Side-chain replacements in a minibinder against a Trm112p-like protein

The surface that this binder covered on the Trm112p-like protein from Pirellulaceae consisted of a short helix near the amino terminus and several neighbouring loops, with hydrophobic side chains in the middle and charged ones around the rim. The binder was a minibinder of 92 residues.

Target sequence: MIAPKLLSMLRCPIDGSQLHLVDDSLVKRINEAIEKGELRDRQDQKISDPIDGGLTTQRGNQIYPVRGSIPTLVADAAFQFENGG

Starting binder: GEEYVRINFSPKEQKQLKRLFRAGMRKQKKLIRREKRLEKRTVKRMKRIEKAFNSPVFVVPKSDRSLVIILVAAGAEANGVDISEVLDILRQ

Modelled complex:
């Protein structure tokens, strides 16, 4: 999982804001949606690999996947997790 | 007018961080290939950062800071190097 020290040094690639870990229950629901083939990124491409965590901003409107200890902090890899989860 | 990150590395730090960044680049390029829309722009940023390690004074735009940190950390993880020690170098 992402080290707290690494997380504290990272900033959102879109607006430079502070990042926070999503909670474990949200990660579980995201992975359930991935397993069902229901989750798409900002490019409308299906996300097929499970995540180990997620990073979000204060607004909480976008989530960047974490796999292992390293996040994918690029705008195009972000996804929204809507009411269907 | 863009703000910049400026860090003076010792010669040993410069060599180590360049090596780790390049290792992180290789790992991240595998992920980029899978997500083909991560893109020429990200590759250009990686190359700009890689070149910055060739100077005795490391200078990049602040917008590249997280990418530097992520790729160095990925390289440290891949090479069994203590990530915390590497991150301390980047904080100076």
């Amino acid at each position: 999982m992402i080290a707290p020290k690494l997380l504290s040094m990272l900033r959102c690639p879109i607006d430079g804001s502070q990042l926070h870990l999503v909670d474990d229950s949200l990660v579980k629901r995201i992975n359930e949606a991935i397993e069902k083939g229901e989750l798409r990124d900002r490019q409308d491409q299906k996300i097929s690999d499970p995540i180990d965590g997620g990073l979000t901003t204060q607004r909480g409107n976008q989530i960047y996947p974490v796999r292992g200890s390293i996040p994918t902090l690029v705008a195009d890899a972000a996804f929204q997790f809507e009411n269907g989860g | 007018g863009e703000e910049y990150v400026r860090i003076n590395f010792s010669p040993k730090e410069q060599k180590q961080l360049k090596r780790l960044f390049r290792a992180g680049m290789r790992k991240q390029k595998k992920l980029i290939r899978r997500e083909k829309r991560l893109e020429k722009r990200t590759v250009k940023r990686m190359k700009r950062i890689e070149k910055a390690f060739n100077s005795p004074v490391f200078v990049v735009p602040k917008s590249d800071r997280s990418l530097v940190i992520i790729l160095v950390a990925a390289g440290a993880e891949a090479n069994g190097v203590d990530i915390s020690e590497v991150l301390d170098i980047l904080r100076q």

All structures and outcomes here were computed rather than measured, each change in binding reflecting how a structure prediction model rated that variant's interface.

At the start, the binder's third helix laid Ile69, Ile70, Ala73 and Ala74 across the target's Leu6, Met9, Leu10, Ile70, Pro71 and Leu73. Its fourth helix covered the target's amino-terminal helix, where binder Asp88 paired with target Lys5. Each round altered the incumbent, meaning the best design up to that point.

The first round made the replacement E39S in a binder loop, where Glu39 lay close to the target's Asp76. Introduced into the starting design, it produced a large gain in predicted binding and was carried forward. Ser39 hydrogen-bonded to Asp76 through both side chain and backbone, and binder Ile32 and Glu35 picked up contacts. The likely benefit was the exchange of repulsion between carboxylates for a small hydrogen-bond donor.

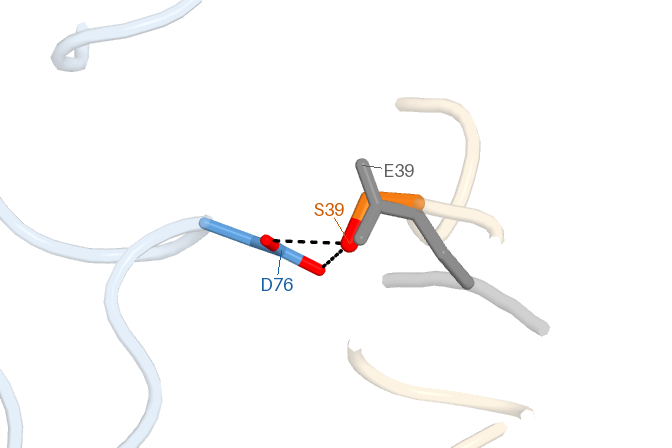
E39S beside target Asp76, with the old side chain in gray, the new one in orange and target residues in blue. The close-ups each come from a single predicted structure, whose polar contacts are dashed; the text counts only contacts that most of the models share.

Round two tried L67F in the third helix, where Leu67 only grazed target Val74. Following this replacement, modelled binding was reduced, and the incumbent stayed. The ring did settle against Val74, but binder Glu35 lost its hydrogen bonds to the target backbone, and binder Lys36 its salt bridge with target Asp41. Those losses may have outweighed the local packing.

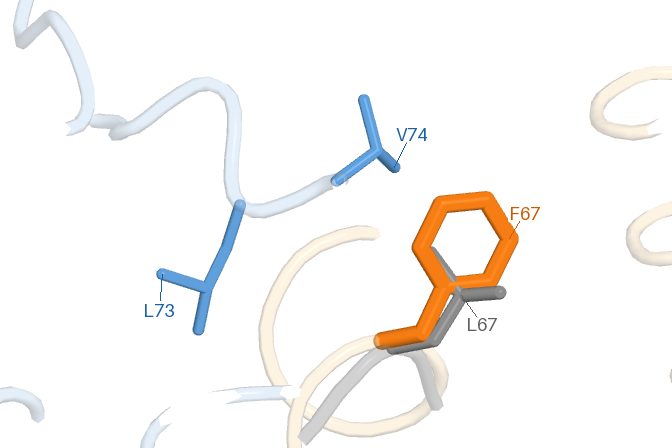
L67F with target Leu73 and Val74.

Round three made R45K in the second helix, where Arg45 had no lasting contact with the target. With it included, the binder was predicted to track the incumbent closely, and it was not kept. Lysine found no partner either, as one might expect of a charge-preserving swap outside the contact area.

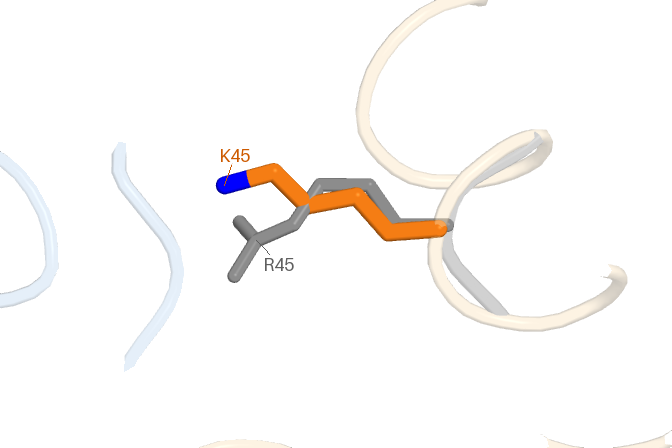
R45K, with no target residue near enough to draw.

In round four, I70L altered the binder isoleucine that rested on target Leu10, Pro71 and Leu73. Taken on its own, it appeared to disfavor binding in the model and was dropped. Leucine kept Pro71 and Leu73 but let go of Leu10, and some loop contacts disappeared. Moving the branch point outward probably gave a poorer fit despite the unchanged volume.

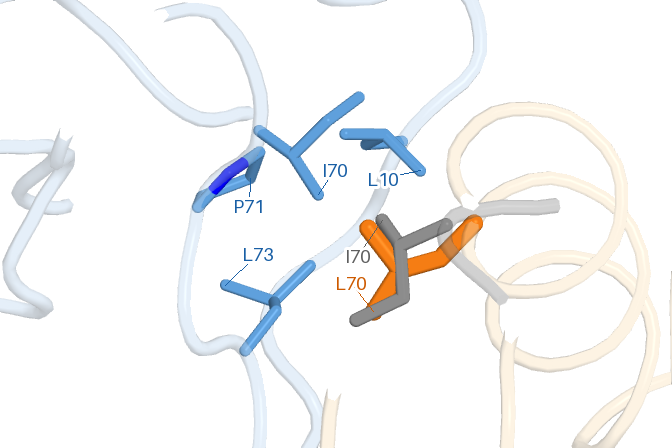
Binder replacement I70L among target Leu10, Ile70, Pro71 and Leu73.

Round five combined R34L and E35D in the binder loop. Arg34 had formed a salt bridge with target Asp49, while Glu35 lay against target Ile47 and Ser48 and hydrogen-bonded to the backbone of Ser48 and Asp49. Introduced into the incumbent, the pair produced no net change in computed binding and was set aside. Leu34 scarcely reached Asp49, and Asp35 held no stable contact. Glu35 had also put its charge near Asp49, so relief of that repulsion may have offset the losses.

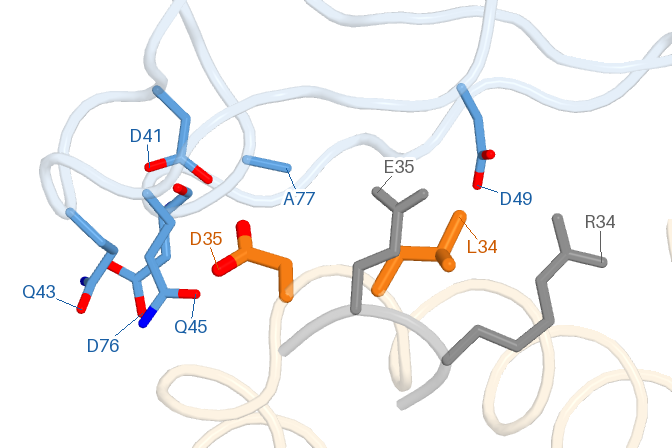
R34L and E35D, with the old binder laid onto the new pose, near target residues including Asp41, Gln45, Asp49 and Asp76.

Round six paired E35I, at that same glutamate, with L90Y in the fourth helix, where Leu90 brushed target Met9. Following these replacements, predicted binding was greatly reduced, and neither was retained. Tyr90 lay against Met9, but Ile35 made only glancing contacts with target Gln45, Asp49 and Arg67. A hydrophobic residue may suit that polar rim badly, or the tyrosine may have been too bulky; the two effects could not be separated.

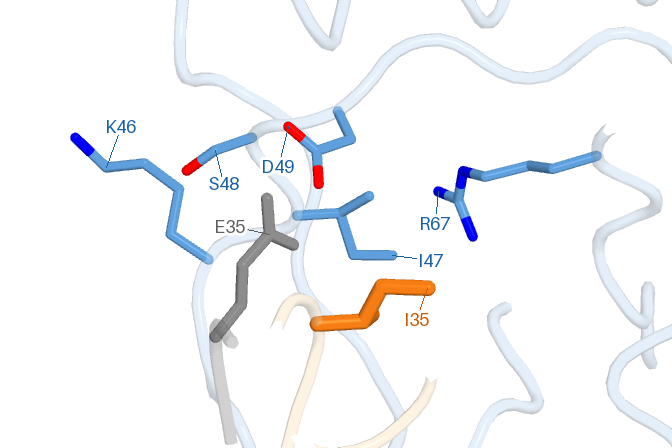
E35I with target Lys46, Ile47, Ser48, Asp49 and Arg67.

Round seven joined E35D to I70L, altering the binder's contacts with both the target's Ser48 loop and its Leu10, Pro71 and Leu73 patch. With both included, the binder was expected to underperform the incumbent, which remained. Asp35 formed a salt bridge with target Arg67 but stayed near Asp49, while Leu70 touched target Ile70 and Pro71 and lost Leu10 and Leu73. Since I70L had hurt alone, the aspartate need not have been responsible.

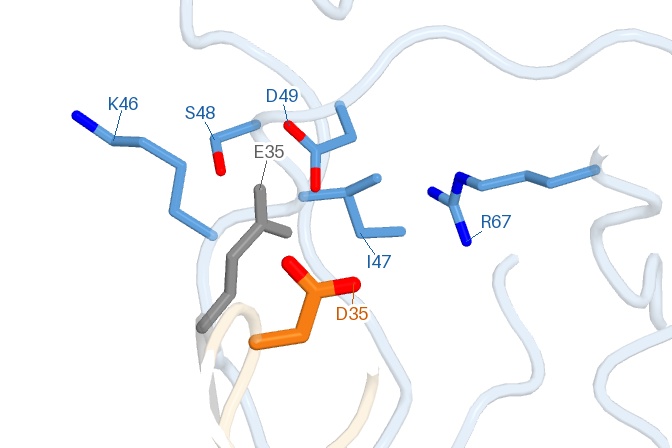
E35D with target Lys46, Ile47, Ser48, Asp49 and Arg67.

Round eight made I69W in the third helix, where Ile69 sat on target Met9 and Leu10. By itself, this appeared to disfavor predicted binding strongly, and it was discarded. Tryptophan kept only Met9, and binder Ile32 and Glu35 lost contacts. The indole was probably unable to fit the space that isoleucine filled.

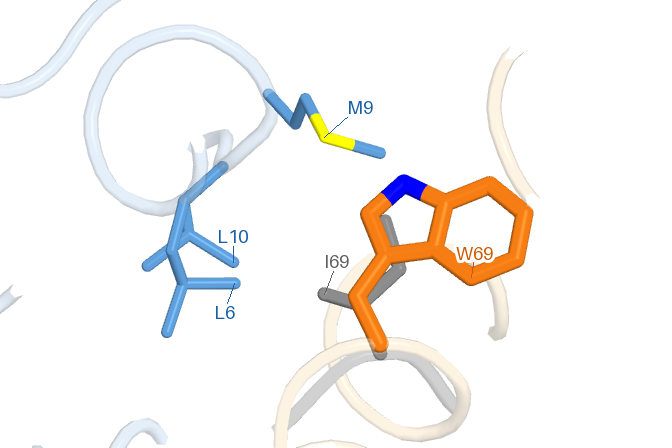
I69W against target Leu6, Met9 and Leu10.

Round nine tried A73K one helical turn along, where Ala73 touched target Leu6. Placed in the incumbent, it produced no net change in modelled binding and was not adopted. Lysine reached target Leu6 and Ile70, and binder Ile89 gained target Lys5 and Met9, but binder Ile69 came away from Met9 and Leu10. The long, flexible side chain seems to have redistributed the packing without improving it.

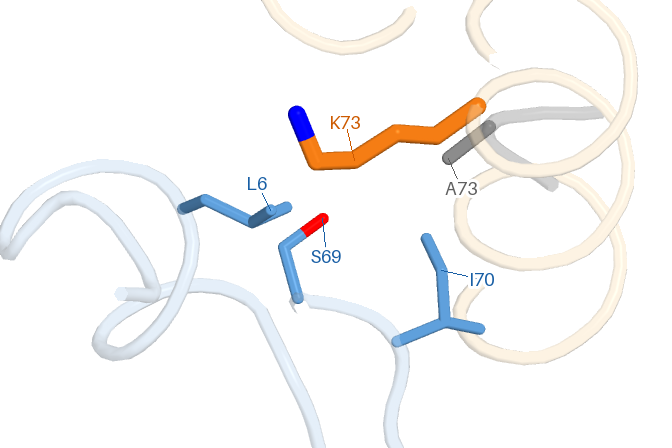
A73K with target Leu6, Ser69 and Ile70.

Round ten applied I70V to the binder isoleucine on target Leu10, Pro71 and Leu73. Following this replacement, predicted binding was enhanced, and the variant became the incumbent. Valine preserved those contacts, and binder Gln28 gained a hydrogen bond to target Thr72. Unlike leucine, valine keeps isoleucine's branch at the beta carbon, and its smaller size may have let the helix seat more comfortably.

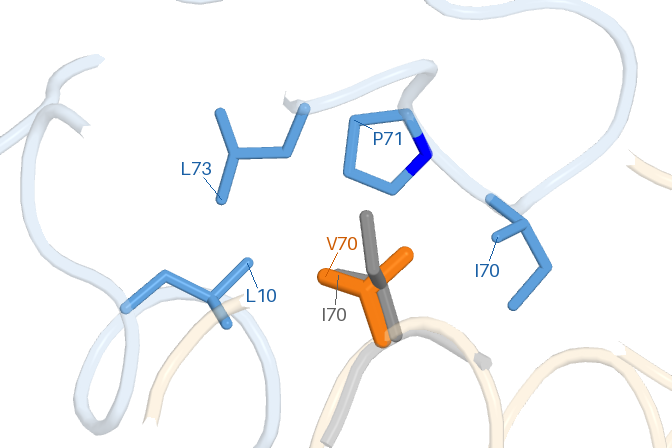
Binder replacement I70V among target Leu10, Ile70, Pro71 and Leu73.

Round eleven made L31A in the first helix, where Leu31 had no persistent partner on the target. Carrying it, the binder was predicted to stay level with the incumbent, so leucine was retained. Alanine made no contact either, and the loss of the hydrogen bond from binder Gln28 to target Thr72 apparently cost little.

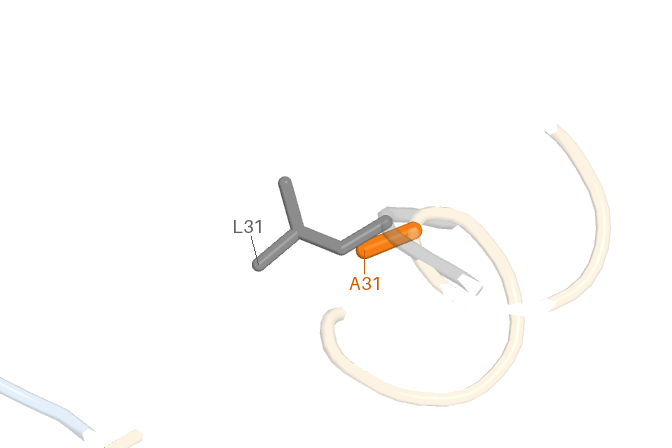
L31A, with no target residue close enough to show.

Round twelve returned to L67F, now alongside binder Val70, with Leu67 lightly touching target Leu73 and Val74. Taken on its own, the replacement appeared to favor computed binding, and it was carried forward. Phe67 packed against both residues and the pose shifted, bringing binder Lys27 and Gln28 onto target Ile70 and binder Leu31 onto target Gly68, at the expense of some contacts from binder Ile32 and Glu35. Only Val70 distinguished this from round two, so the smaller neighbour plausibly allowed a pose that accommodated the ring.

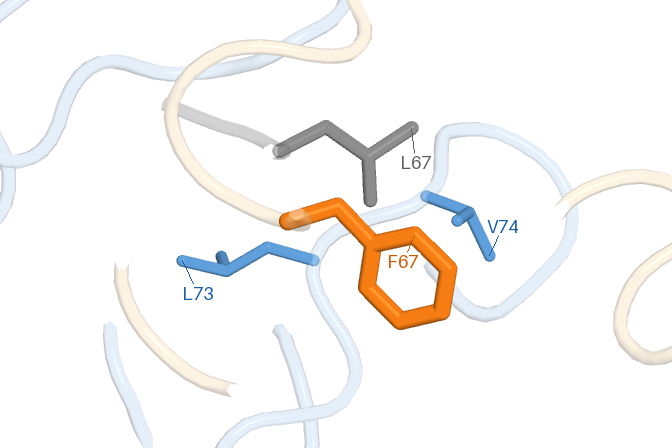
L67F beside target Leu73 and Val74.

Round thirteen combined K15R and R45K. Binder Lys15, in the first helix, had no regular target contact, whereas Arg45 now lay on target Val74 and formed a salt bridge with target Asp76. Introduced into the incumbent, the pair produced a gain in predicted binding, and both were kept. Arg15 remained out of contact, Lys45 kept Val74 without the salt bridge, and binder Arg34 paired with the target's Glu35. These contacts did not clearly explain the gain, and neither replacement could be credited alone.

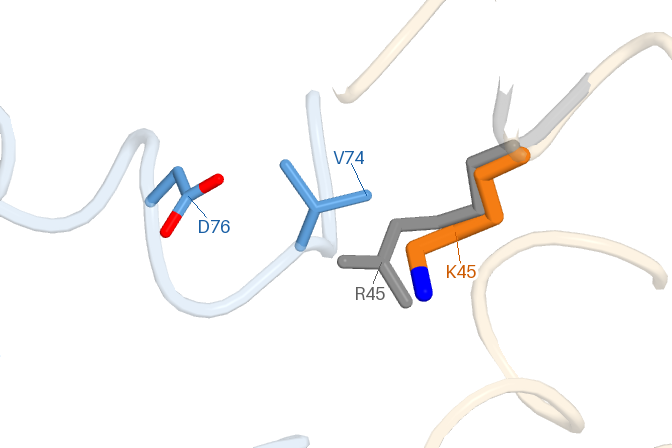
R45K with target Val74 and Asp76.

Round fourteen made A73S at the binder alanine resting on target Leu6. Following this replacement, computed binding was sharply reduced, and alanine stayed. The model could not place the variant reliably, so no new contacts could be read. A hydroxyl may be costly against this hydrophobic surface, whereas the lysine tried earlier could offer methylene groups and hold its charge farther away.

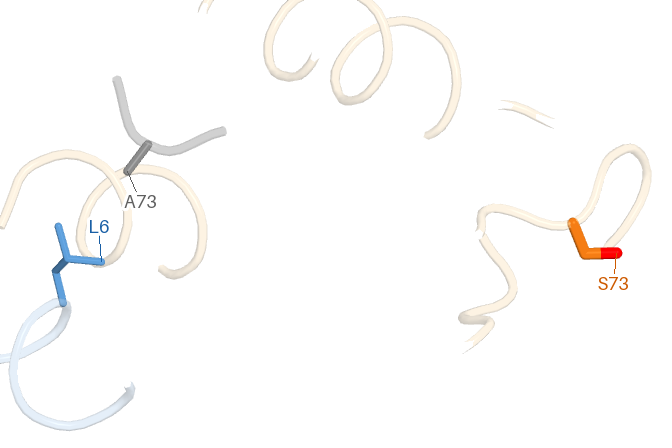
A73S near target Leu6, with the variant laid onto the earlier design's pose.

Round fifteen repeated L31A, with binder Leu31 now lying against target Arg67, Gly68 and Ile70. With alanine there, the binder was predicted to underperform the incumbent, and the replacement was rejected. Ala31 reached none of them, and binder Lys27 and Gln28 lost their hold too, although loop salt bridges returned. Leucine, dispensable in round eleven, had apparently become a support for the first helix in the shifted pose.

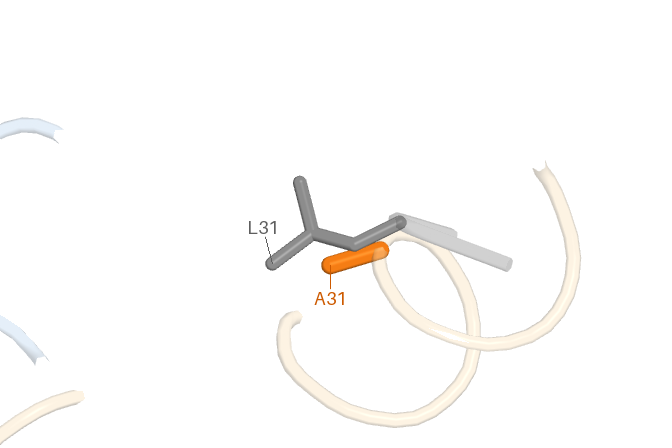
L31A, with the old binder laid onto the new pose and no target residue near enough to draw.

Round sixteen tried F58L in the binder's second strand, where Phe58 made no sustained contact with the target. Alone, it appeared to disfavor modelled binding and was not kept. Leu58 was also out of contact, yet binder Leu31 left target Gly68 and Ile70, and binder Arg33 lost a backbone hydrogen bond to target Asp49. The effect was presumably indirect, perhaps through the binder's own core.

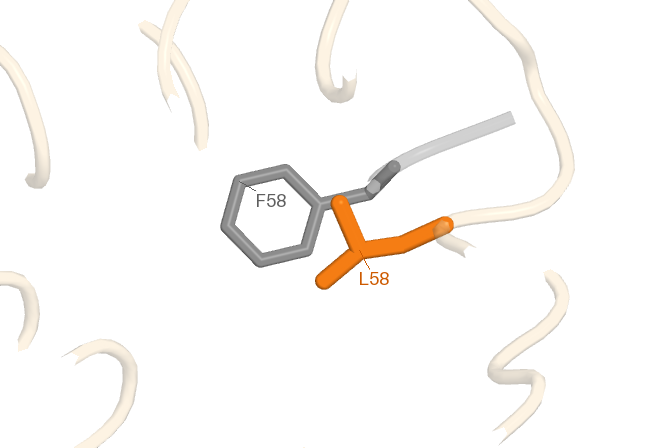
F58L, with no target residue within drawing distance.

Round seventeen made I69V at the binder isoleucine on target Met9 and Leu10. Introduced into the incumbent, it produced a large loss in predicted binding, and isoleucine stayed. Valine still touched both residues, but binder Lys27 and Gln28 left target Ile70, and binder Leu31 left target Arg67. Together with the tryptophan result, this suggested a narrow size requirement that helps set how the whole binder sits.

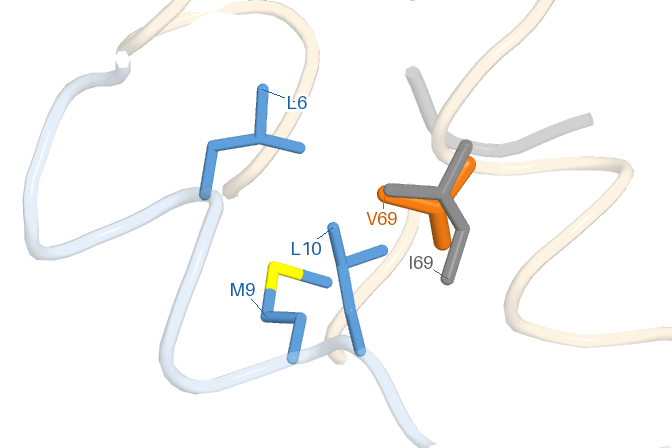
I69V against target Leu6, Met9 and Leu10.

Round eighteen tried S66D in the third helix, where Ser66 nestled against target Leu10 and Leu73 and hydrogen-bonded to the backbone of target Arg11. Following this replacement, modelled binding was greatly reduced, and the incumbent stood. Aspartate kept Leu10 and a backbone hydrogen bond but lost Leu73, and first-helix contacts fell away. Partly burying a carboxylate among leucines probably cost more than that bond could repay.

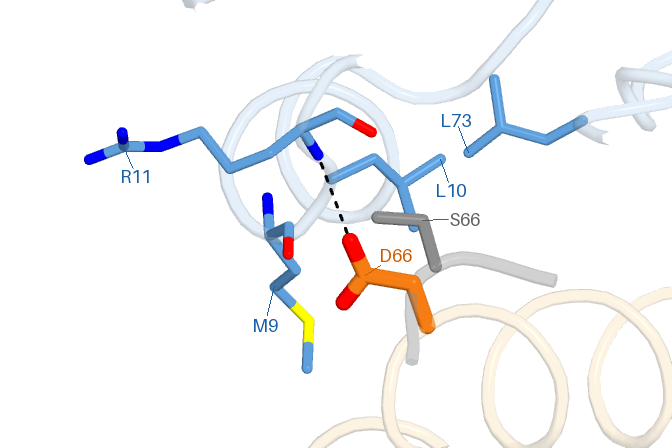
S66D with target Met9, Leu10, Arg11 and Leu73.

Round nineteen made F67L, at the binder ring covering target Leu73 and Val74. With leucine restored, the binder was predicted to fall far short of the incumbent, so phenylalanine remained. Leu67 held only Val74, while binder Gln28 and Leu31 lost target Ile70 and Gly68, respectively. This supported the idea that the ring stabilised the pose engaging the first helix.

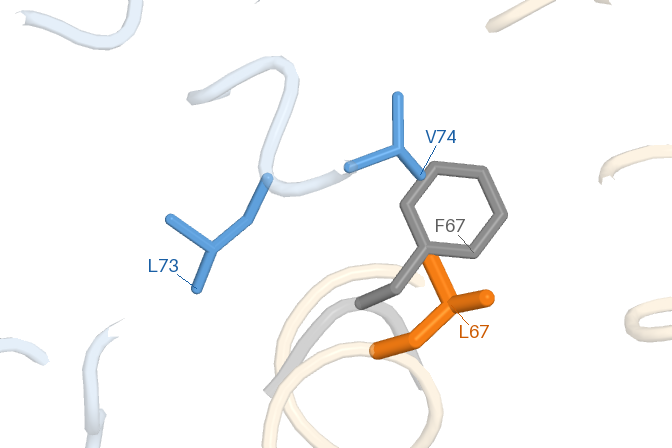
F67L with target Leu73 and Val74.

The best design overall was the incumbent from round thirteen, carrying K15R, E39S, R45K, L67F and I70V. It was predicted to bind far better than the starting design, with a confidently modelled interface.

Final binder: GEEYVRINFSPKEQRQLKRLFRAGMRKQKKLIRREKRLSKRTVKKMKRIEKAFNSPVFVVPKSDRSFVIVLVAAGAEANGVDISEVLDILRQ

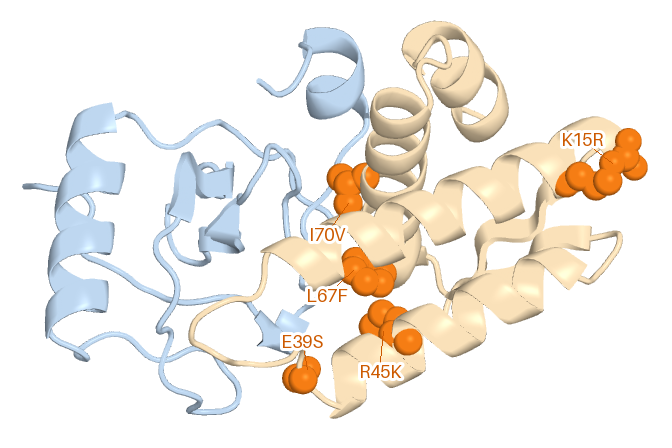
The whole final complex, with the target in pale blue, the binder in pale orange and side chains that differ from the start as orange spheres.

For this target, the predictions favor a closely fitted third helix. On the binder, that means a small, uncharged Ser66 bonding to the target's Arg11 backbone, Ile69 on target Met9 and Leu10, a compact, beta-branched Val70 on target Leu10 and Pro71, and Ala73 against target Leu6. They favor an aromatic Phe67 over target Leu73 and Val74 once Val70 is present, and in the resulting pose a full-sized Leu31 against the target loop around Gly68. The fourth helix, with Leu87 on the target's amino-terminal helix and Asp88 paired with target Lys5, completes the interface, although those two binder positions were never varied.

At the rim, the predictions favor a neutral serine over glutamate at binder position 39, which began beside target Asp76. They argue against aspartate at binder position 66, tryptophan or valine at 69, leucine at 70, serine at 73, and trimming Phe58 to leucine even though it lies outside the interface. They also favor judging a replacement afresh when its neighbours or the pose have changed, since the preferences at binder positions 31 and 67 both depended on that context.